The target is a nuclear transport factor 2 family protein from Erythrobacteraceae.

Target sequence: MTDSGAQRDTLSLLHAVIGGKEPPGALAERIADDAVFHSPVMHTPQEGRDLVMQYLGAALQLFSAYDFCYVREIVDGREAMLEFTLTIEGTFVNGIDVISFDEAGNINDFKVFLRPLQGMQKVREKMMAQMARG

Starting nanobody (numbered sequentially, like the target, rather than by an antibody scheme): QVQLVETGGGLVQAGGSLRLSCAASGNISSVFAFGWFRQAPGKQRELVAAIFPGGDTYYADSVKGRFTISRDNTKGSVYLQMNSLKPEDTAVYYCAAILITPEGTFYSYWGRGTQVTVSS

Backbone model:
């Protein structure tokens, strides 16, 4: 059992992006062409690199503004689970990024879970407000 | 690049209905969402409704239950069915293709707009 060096680099890049050391766009070359993104607030998954990068980029940009901290990381084979916390204007948010990688070390599935309900609602509220102003 | 053309605006009495249509063309497969915005004189443009890939929708509180956004994925057409219209719905309505930059910032391509006037 081995992680590829490319997979490790992809995870390190994700940490760098959410930590503000790299822009979200830096992840684009690490997203598989057939990648899928699963939003915590929408039922339908978003398919393809372009949509995945858009959804992921917006999420990372939003989260990085609000005391984001990864608090637990579990990696087994080509799967990773990264637990995080953040606080949006006094509202606590706790979540998990569940990530799958292809053989080349690129992200091919990215799913976000959030708790508690008030936290999820606050994230949705902020995302819609940004979309409305855009 | 996305091109958007709205039709269906006009004058209608309060309580009436209108259906707006938006023909979308160009690179529409990568669009984050299609939206209808409106702008009344002297006011800021506001998002009225949005439809996402897969059919999920969003509505502003002021129009929930009265307006319905829909999309014909085969033609790339986006529609706004507006029922129970009120004078305060009077505005120029814009179809928008909403995207996100690599930095995570929203931006839009806009149509030219179509006037909706609701008389009391």
């Amino acid at each position: 059992m081995t992680d590829s060096g490319a997979q490790r680099d992809t995870l390190s890049l994700l940490h760098a992006v959410i930590g503000g050391k790299e822009p979200p766009g830096a992840l684009a070359e690490r997203i598989a062409d057939d990648a899928v993104f699963h939003s915590p607030v929408m039922h339908t998954p978003q398919e393809g690199r372009d949509l995945v990068m858009q959804y992921l980029g917006a999420a990372l940009q939003l989260f990085s503004a609000y005391d984001f901290c990864y608090v637990r990381e579990i990696v087994d084979g080509r799967e990773a689970m990264l637990e995080f916390t953040l606080t949006i204007e006094g509202t606590f948010v706790n979540g998990i990024d569940v990530i799958s990688f292809d053989e080349a070390g690129n992200i091919n599935d990215f799913k976000v879970f959030l708790r508690p309900l008030q936290g999820m609602q606050k994230v949705r509220e902020k995302m819609m407000a940004q979309m409305a102003r855009g | 690049q996305v091109q958007l053309v709205e039709t269906g605006g006009g004058l209608v009495q309060a309580g009436g209905s209108l259906r707006l249509s938006c023909a979308a063309s160009g690179n529409i497969s990568s669009v984050f969402a299609f939206g209808w915005f409106r702008q009344a004189p002297g006011k800021q443009r506001e998002l009225v409704a949005a439809i996402f890939p897969g059919g999920d929708t969003y509505y502003a509180d002021s129009v929930k239950g009265r307006f319905t956004i829909s999309r014909d994925n085969t033609k790339g057409s986006v529609y706004l069915q507006m029922n129970s219209l009120k004078p305060e719905d009077t505005a120029v309505y814009y179809c928008a293709a909403i995207l996100i930059t690599p930095e995570g910032t929203f931006y839009s391509y806009w149509g030219r707009g179509t006037q909706v006037t609701v008389s009391s």

All structures and binding outcomes below are computational predictions, and none has been measured.

## Variant 1: S29->G

Bearing S29->G, the binder is predicted to bind about as strongly as the starting design, which remains the current lead. Neither serine nor glycine at this CDR1 position makes a stable contact with the target, so the hydroxyl appears dispensable.

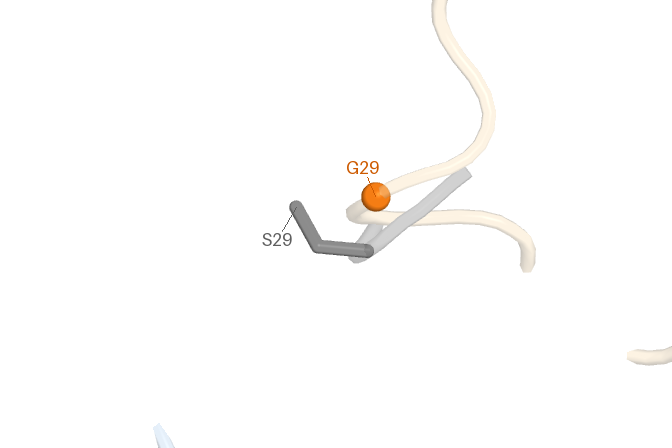
Close-up of S29->G, with the old side chain gray and the new one orange; target residues, blue in these views, are too distant to appear here. Here and below, any dashes link polar atoms that lie close in one sampled model; the text follows the consensus of the predictions, so the two can differ.

## Variant 2: G54->A

With G54->A, predicted affinity falls, and the substitution is dropped. The CDR2 glycine only grazes target T44, whereas alanine rests against it. Binder T105 gains a hydrogen bond to target Q61, but binder S30 and P53 lose their backbone hydrogen bonds to target Q54 and Q46, and P53 leaves target L51. Even a methyl group may be enough to displace this loop.

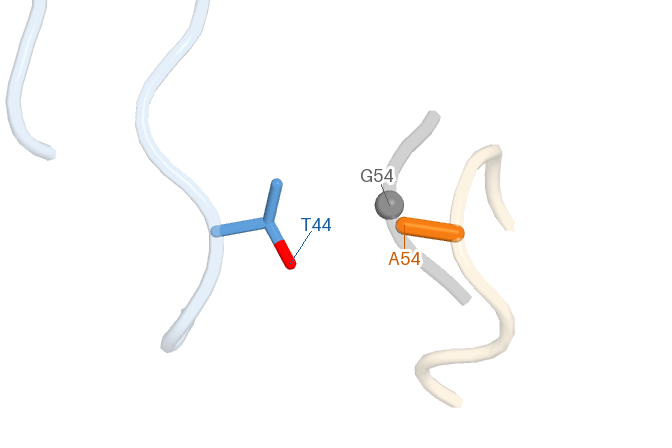
G54->A beside target T44.

## Variant 3: S30->T/Y58->R/F106->L

Following S30->T/Y58->R/F106->L, the binder is predicted to bind far more weakly, and the current lead stands. In the lead, S30 in CDR1 contacts target D50 and Q54, Y58 in CDR2 lies against target M128, and F106 in CDR3 meets target A58, M127, Q130 and M131. The variant cannot be placed reliably on the target. Removing aromatic rings from a methionine-rich surface is a plausible cause, but no single substitution can be blamed.

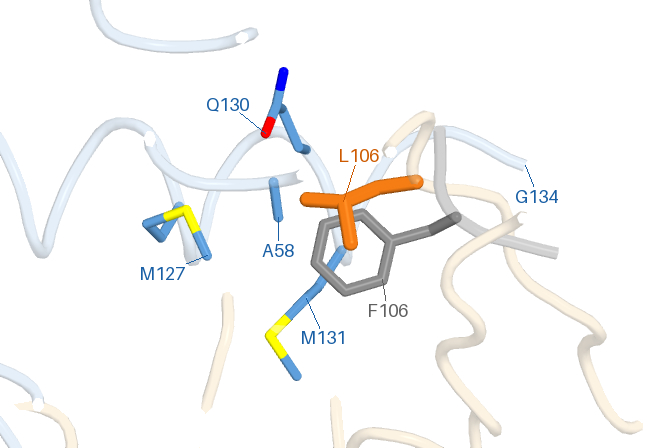
F106->L with target A58, M127, Q130, M131 and G134.

## Variant 4: T105->D

For T105->D, the prediction is improved binding, and this variant becomes the current lead. The CDR3 threonine has no lasting target contact. Aspartate hydrogen-bonds to target Q61, as does the backbone of binder E103. A carboxylate is a good acceptor for a glutamine amide, and engaging Q61 probably helps secure the loop.

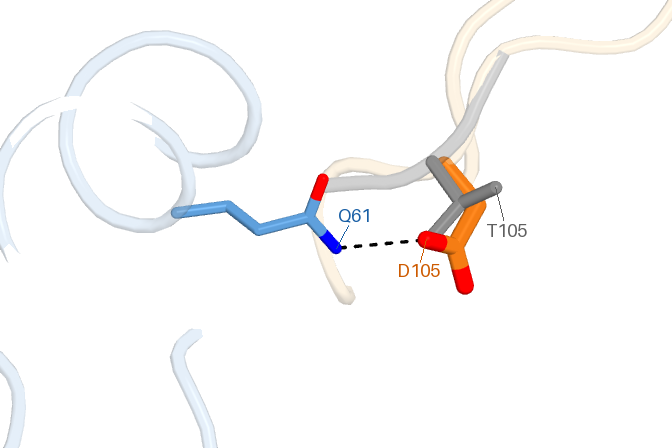
T105->D beside target Q61.

## Variant 5: P102->L

Bearing P102->L, the binder is predicted to bind less strongly than the current lead, which is kept. Both residues at this CDR3 position form a main-chain hydrogen bond with target G25, but the bond from binder E103 to target Q61 disappears. Removing proline's constraint may alter the loop in a way that this sequence does not compensate for.

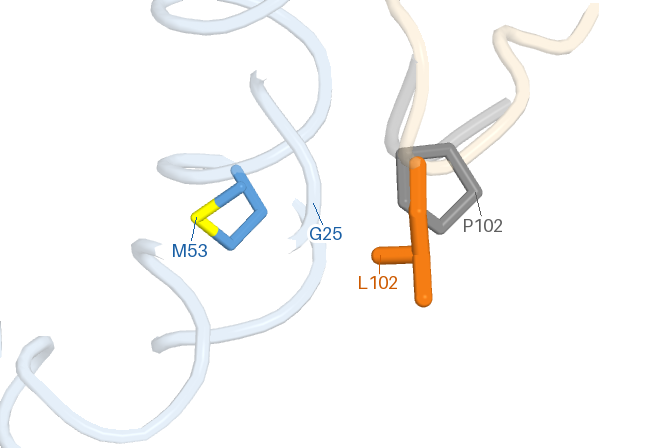
P102->L near target G25 and M53.

## Variant 6: L99->E/G104->F/S108->T

With L99->E/G104->F/S108->T, predicted affinity falls sharply, and none of these CDR3 substitutions is kept. E99 loses leucine's marginal contact with target Q54. F104 reaches target P24, G25, M53 and G57, while T108 hydrogen-bonds to the backbone of target M131. Elsewhere, the binder loses the S30 bond to target Q54, the F32 contact with target M131 and the L47 contact with target A132. The new contacts may come at the price of a shifted fit.

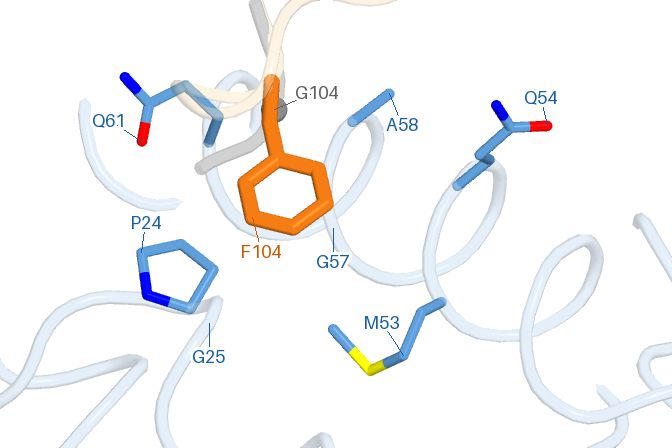
G104->F with target P24, G25, M53, Q54, G57, A58 and Q61.

## Variant 7: V31->A/P102->L

Following V31->A/P102->L, the binder is predicted to bind much more weakly, and the pair is discarded. Position 31 in CDR1 stays at the fringe of target L51, with alanine also brushing target Q54. L102 behaves as in variant 5, keeping its bond to target G25 while binder E103 releases target Q61. The larger decline points to V31->A, although its contacts do not show why.

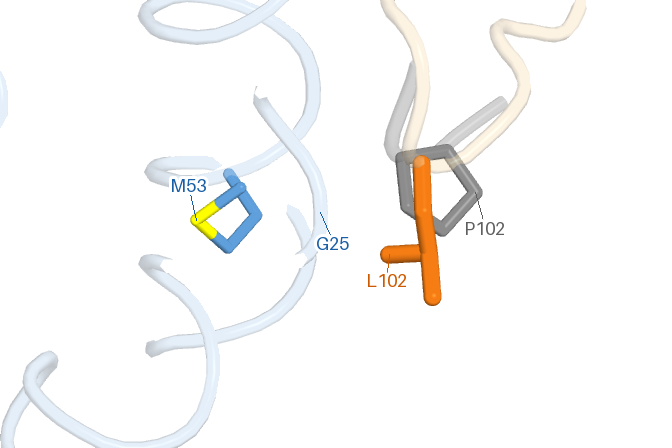
P102->L, from the paired variant, near target G25 and M53.

## Variant 8: T57->D/I98->S

For T57->D/I98->S, the prediction is greatly weakened binding, so the current lead is unchanged. Position 57 in CDR2 has no persistent target contact either way. In CDR3, S98 still meets target M131, but offers a small polar group in place of isoleucine's hydrocarbon. Binder A33, F37 and A50 now touch M131, and binder L47 leaves target A132. The methionine may be settling into a poorer pocket, though an effect of D57 cannot be excluded.

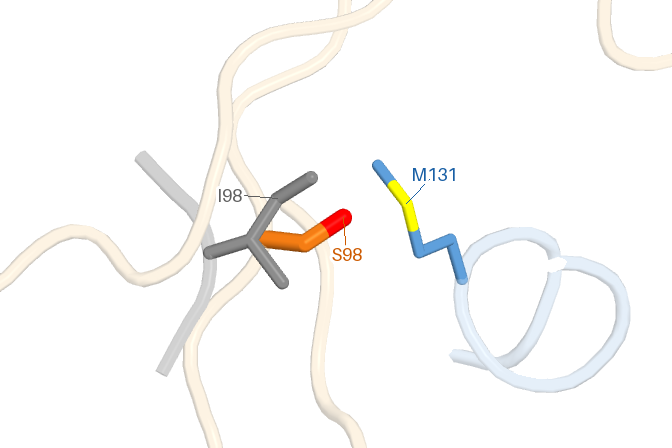
I98->S beside target M131.

## Variant 9: V31->A

Bearing V31->A alone, the binder is predicted to bind far less strongly, and valine is retained. Alanine only skims target L51 and Q54, yet its neighbors suffer: binder S30 loses its bond to target Q54, and binder F32 leaves target Y55 and M131. New contacts, including binder F52 with target Y55, do not compensate. Valine probably supports the shape of CDR1, and its loss could account for much of variant 7's decline.

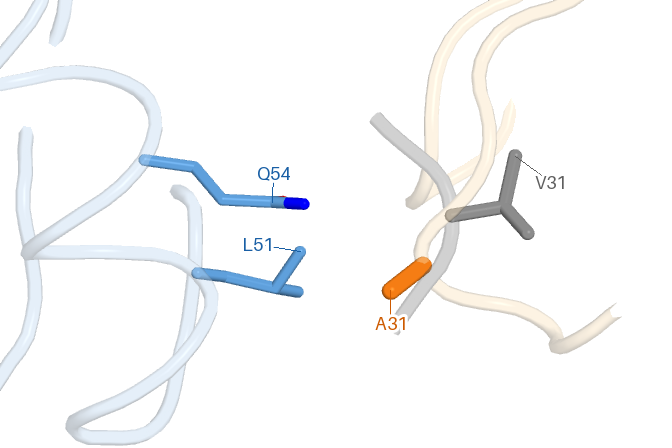
V31->A near target L51 and Q54.

## Variant 10: I100->V/P102->L

With I100->V/P102->L, predicted affinity rises, and the variant becomes the current lead, retaining D105. V100 preserves isoleucine's backbone hydrogen bond to target Q54 and its contacts with target Q54 and A58. L102 now nestles against target G25 as well as bonding to it. Binder F32 gains contact with target Q54 and a backbone bond to target Y55, although binder E103 again releases target Q61.

Because P102->L alone is unfavorable in the same background, V100 makes the difference here. Its shorter side chain may let both loops sit closer to the target helix. Whether valine needs L102 is untested.

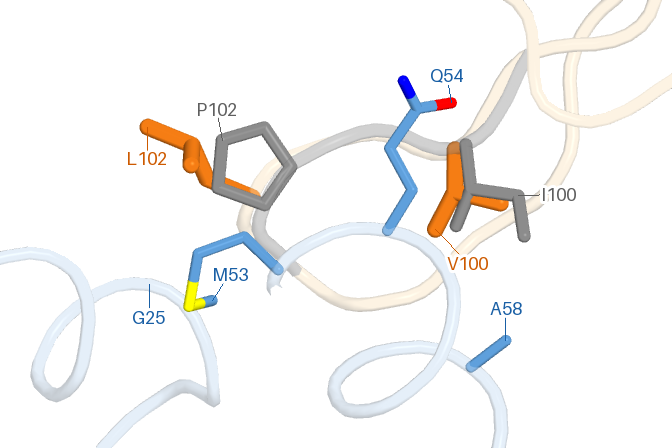
I100->V/P102->L with target G25, M53, Q54 and A58.

## Variant 11: F32->I

Following F32->I, the binder is predicted to bind more weakly, so phenylalanine stays in CDR1. Isoleucine keeps the contacts with target Q54 and Y55, including the backbone bond, but no longer reaches target M131. Binder P53 also leaves target L51, while binder S30 gains a bond to target D50. The longer, flat ring seems better suited to bridging the helices that carry Y55 and M131.

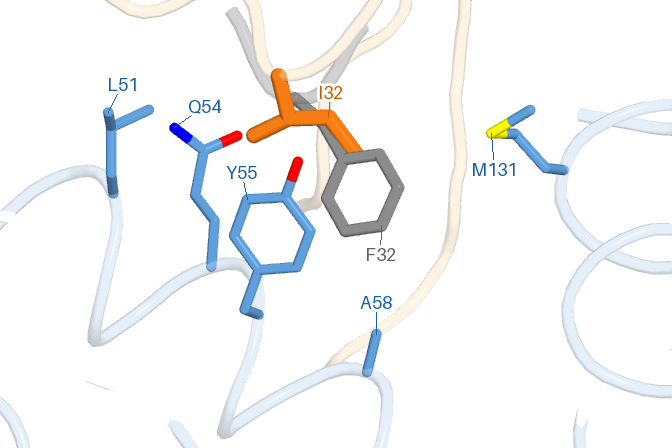
F32->I with target L51, Q54, Y55, A58 and M131.

## Variant 12: S30->L

For S30->L, the prediction is essentially unchanged binding, and serine is kept. Leucine adds contact with target L51 and preserves the hydrogen bond to target Q54. That bond uses the binder's backbone, which may explain why such different side chains serve equally well.

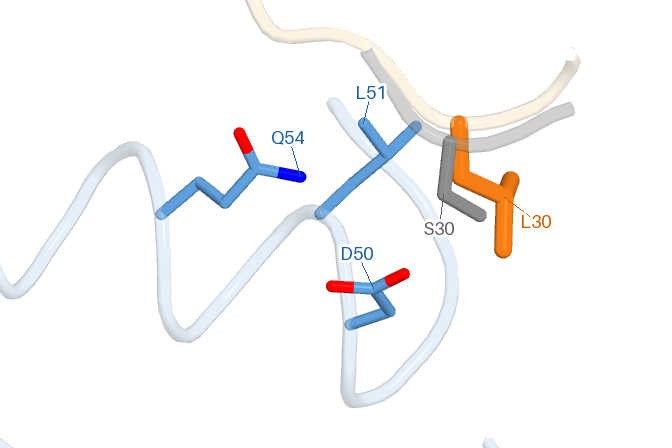
S30->L near target D50, L51 and Q54.

## Variant 13: L99->F/T101->N/E103->D

Bearing L99->F/T101->N/E103->D, the binder is predicted to bind more strongly, and all three CDR3 substitutions enter the current lead. F99, like leucine, only grazes target Q54, and position 101 still has no firm contact. D103 adds a marginal approach to target P23 to those with target P24 and Q61. These contacts do not explain the gain, which may reflect loop conformation and cannot be assigned to one substitution.

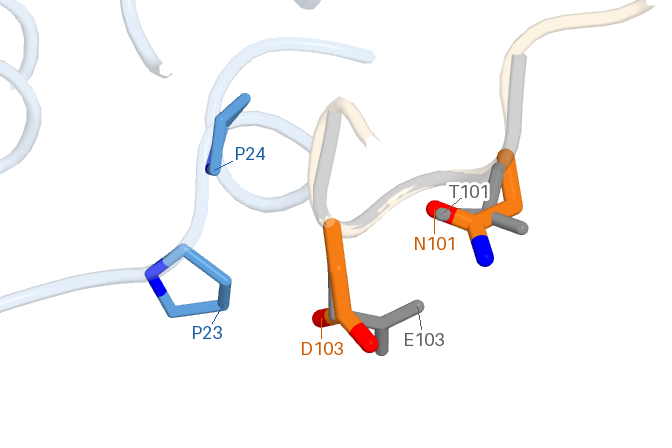
E103->D and T101->N near target P23 and P24.

## Variant 14: V100->I/F106->L

With V100->I/F106->L, predicted affinity drops steeply, and the current lead stands. I100 still touches target Q54 but loses the backbone bond to it and the contact with target A58. L106 keeps target Q130 and M131 but gives up A58 and M127. Binder F32 and P53 also withdraw from target Q54 and Q46, respectively. Together, the substitutions leave A58 uncovered by either residue, which may loosen the center of the interface.

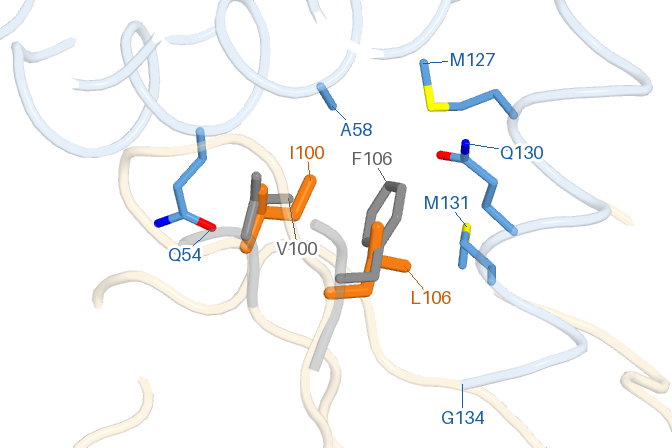
V100->I/F106->L with target Q54, A58, M127, Q130, M131 and G134.

## Variant 15: S30->G/F106->Y/S108->N

Following S30->G/F106->Y/S108->N, the binder is predicted to bind more weakly, and the set is dropped. G30 keeps the backbone bond to target Q54, and N108 bonds to the backbone of target M131 and touches target G134. Y106 retains phenylalanine's contacts except target M127. Binder L47, P53 and L102 lose packing against target A132, Q46 and G25, respectively. The tyrosine hydroxyl may suit this largely nonpolar site poorly, but its effect is not isolated.

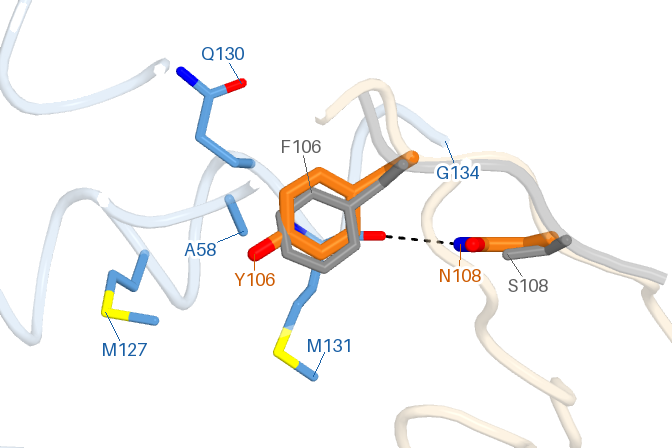
F106->Y/S108->N with target A58, M127, Q130, M131 and G134.

## Variant 16: G104->N/F106->W

For G104->N/F106->W, the prediction is weakened binding, and neither substitution is kept. Where glycine makes only glancing contacts, N104 lies against target Q61 and hydrogen-bonds to target Q130 and the backbone of target G57. W106 also bonds to Q130 and reaches target G134, but loses target M127. Meanwhile, binder V100 leaves target A58, and binder L102 and D105 lose their bonds to target G25 and Q61. The added bulk appears to push CDR3 off its existing anchors.

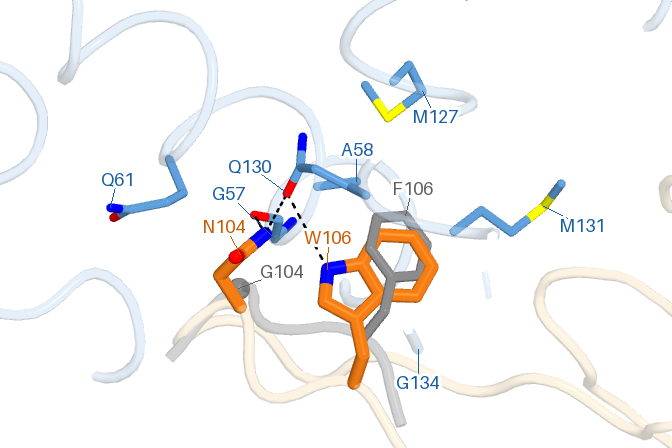
G104->N/F106->W with target G57, A58, Q61, M127, Q130, M131 and G134.

## Variant 17: D103->H/D105->Y

Bearing D103->H/D105->Y, the binder is predicted to bind with about the same strength, and the aspartates are retained. H103 remains peripheral to target P23, P24 and Q61. Y105 stacks against Q61 in place of aspartate's hydrogen bond. Negative charge therefore seems unnecessary here, and packing may be an adequate way to engage the glutamine.

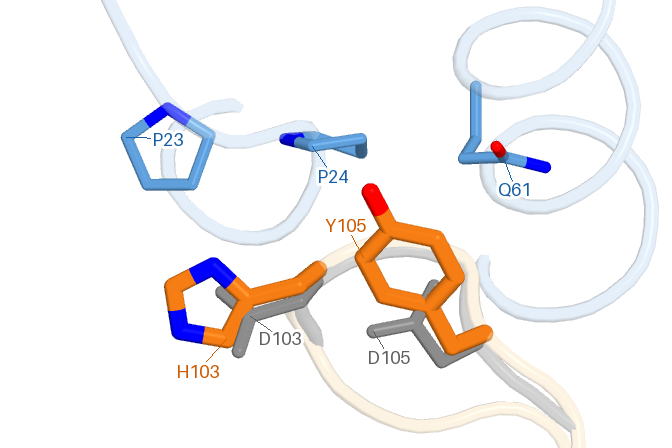
D103->H/D105->Y near target P23, P24 and Q61.

## Variant 18: P53->F/S108->E

With P53->F/S108->E, predicted affinity falls markedly, and the pair is rejected. F53 in CDR2 keeps contact with target L51 but loses both proline's packing and its backbone bond with target Q46. E108 presses against target G134, which serine only brushes. Losing the Q46 anchor is a plausible cause, though the glutamate may contribute.

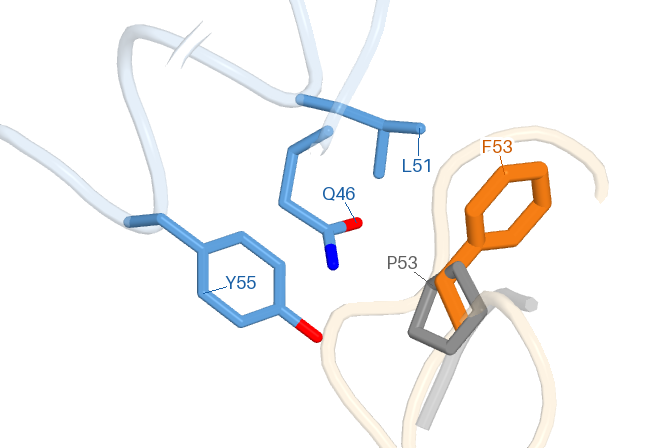
P53->F with target Q46, L51 and Y55.

## Final design

The best design overall is variant 13, carrying L99->F/I100->V/T101->N/P102->L/E103->D/T105->D, all in CDR3. It is predicted to bind far more strongly than the starting design, with a confidently modelled interface.

Final sequence: QVQLVETGGGLVQAGGSLRLSCAASGNISSVFAFGWFRQAPGKQRELVAAIFPGGDTYYADSVKGRFTISRDNTKGSVYLQMNSLKPEDTAVYYCAAIFVNLDGDFYSYWGRGTQVTVSS

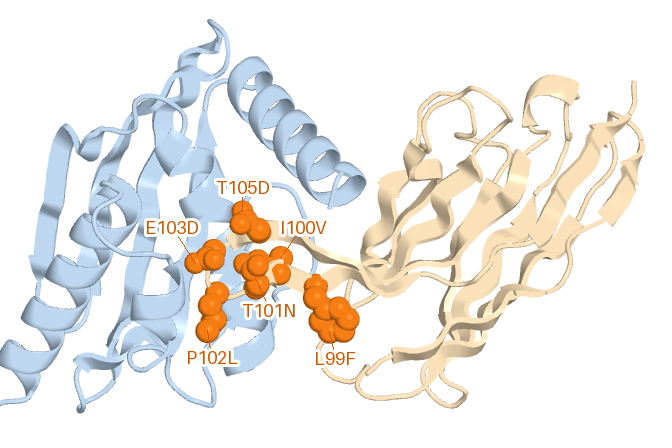
The final complex, with the target pale blue, the binder pale orange and side chains that differ from the start shown as orange spheres.

The predictions favor a nonpolar face against the target's C-terminal helix. Binder F32, F52, I98 and F106 surround target M131, binder F52 and Y58 cover target M128, and framework residues F37 and L47 meet target A132. Phenylalanine is preferred to isoleucine at 32. It also appears best at 106, where it bridges target A58 and M127, although the alternatives all come with other substitutions.

Along the target helix from L51 to Q61, the predictions favor backbone hydrogen bonds and a close fit. Binder S30 and V100 bond to target Q54, and binder F32 to target Y55. Position 100 suits a compact valine when paired with L102, which holds target G25. Position 105 benefits from engaging target Q61, with aspartate or possibly tyrosine. In CDR2, P53 and D56 secure the target loop from M42 to Q46.

Binder positions 29 and 30, and probably 103, tolerate change. The predictions disfavor shrinking V31 or enlarging G54 and, on the weaker evidence of combined substitutions, enlarging G104, replacing P53 or making position 98 polar. Added contacts bring no predicted benefit in the variants where they displace existing anchors.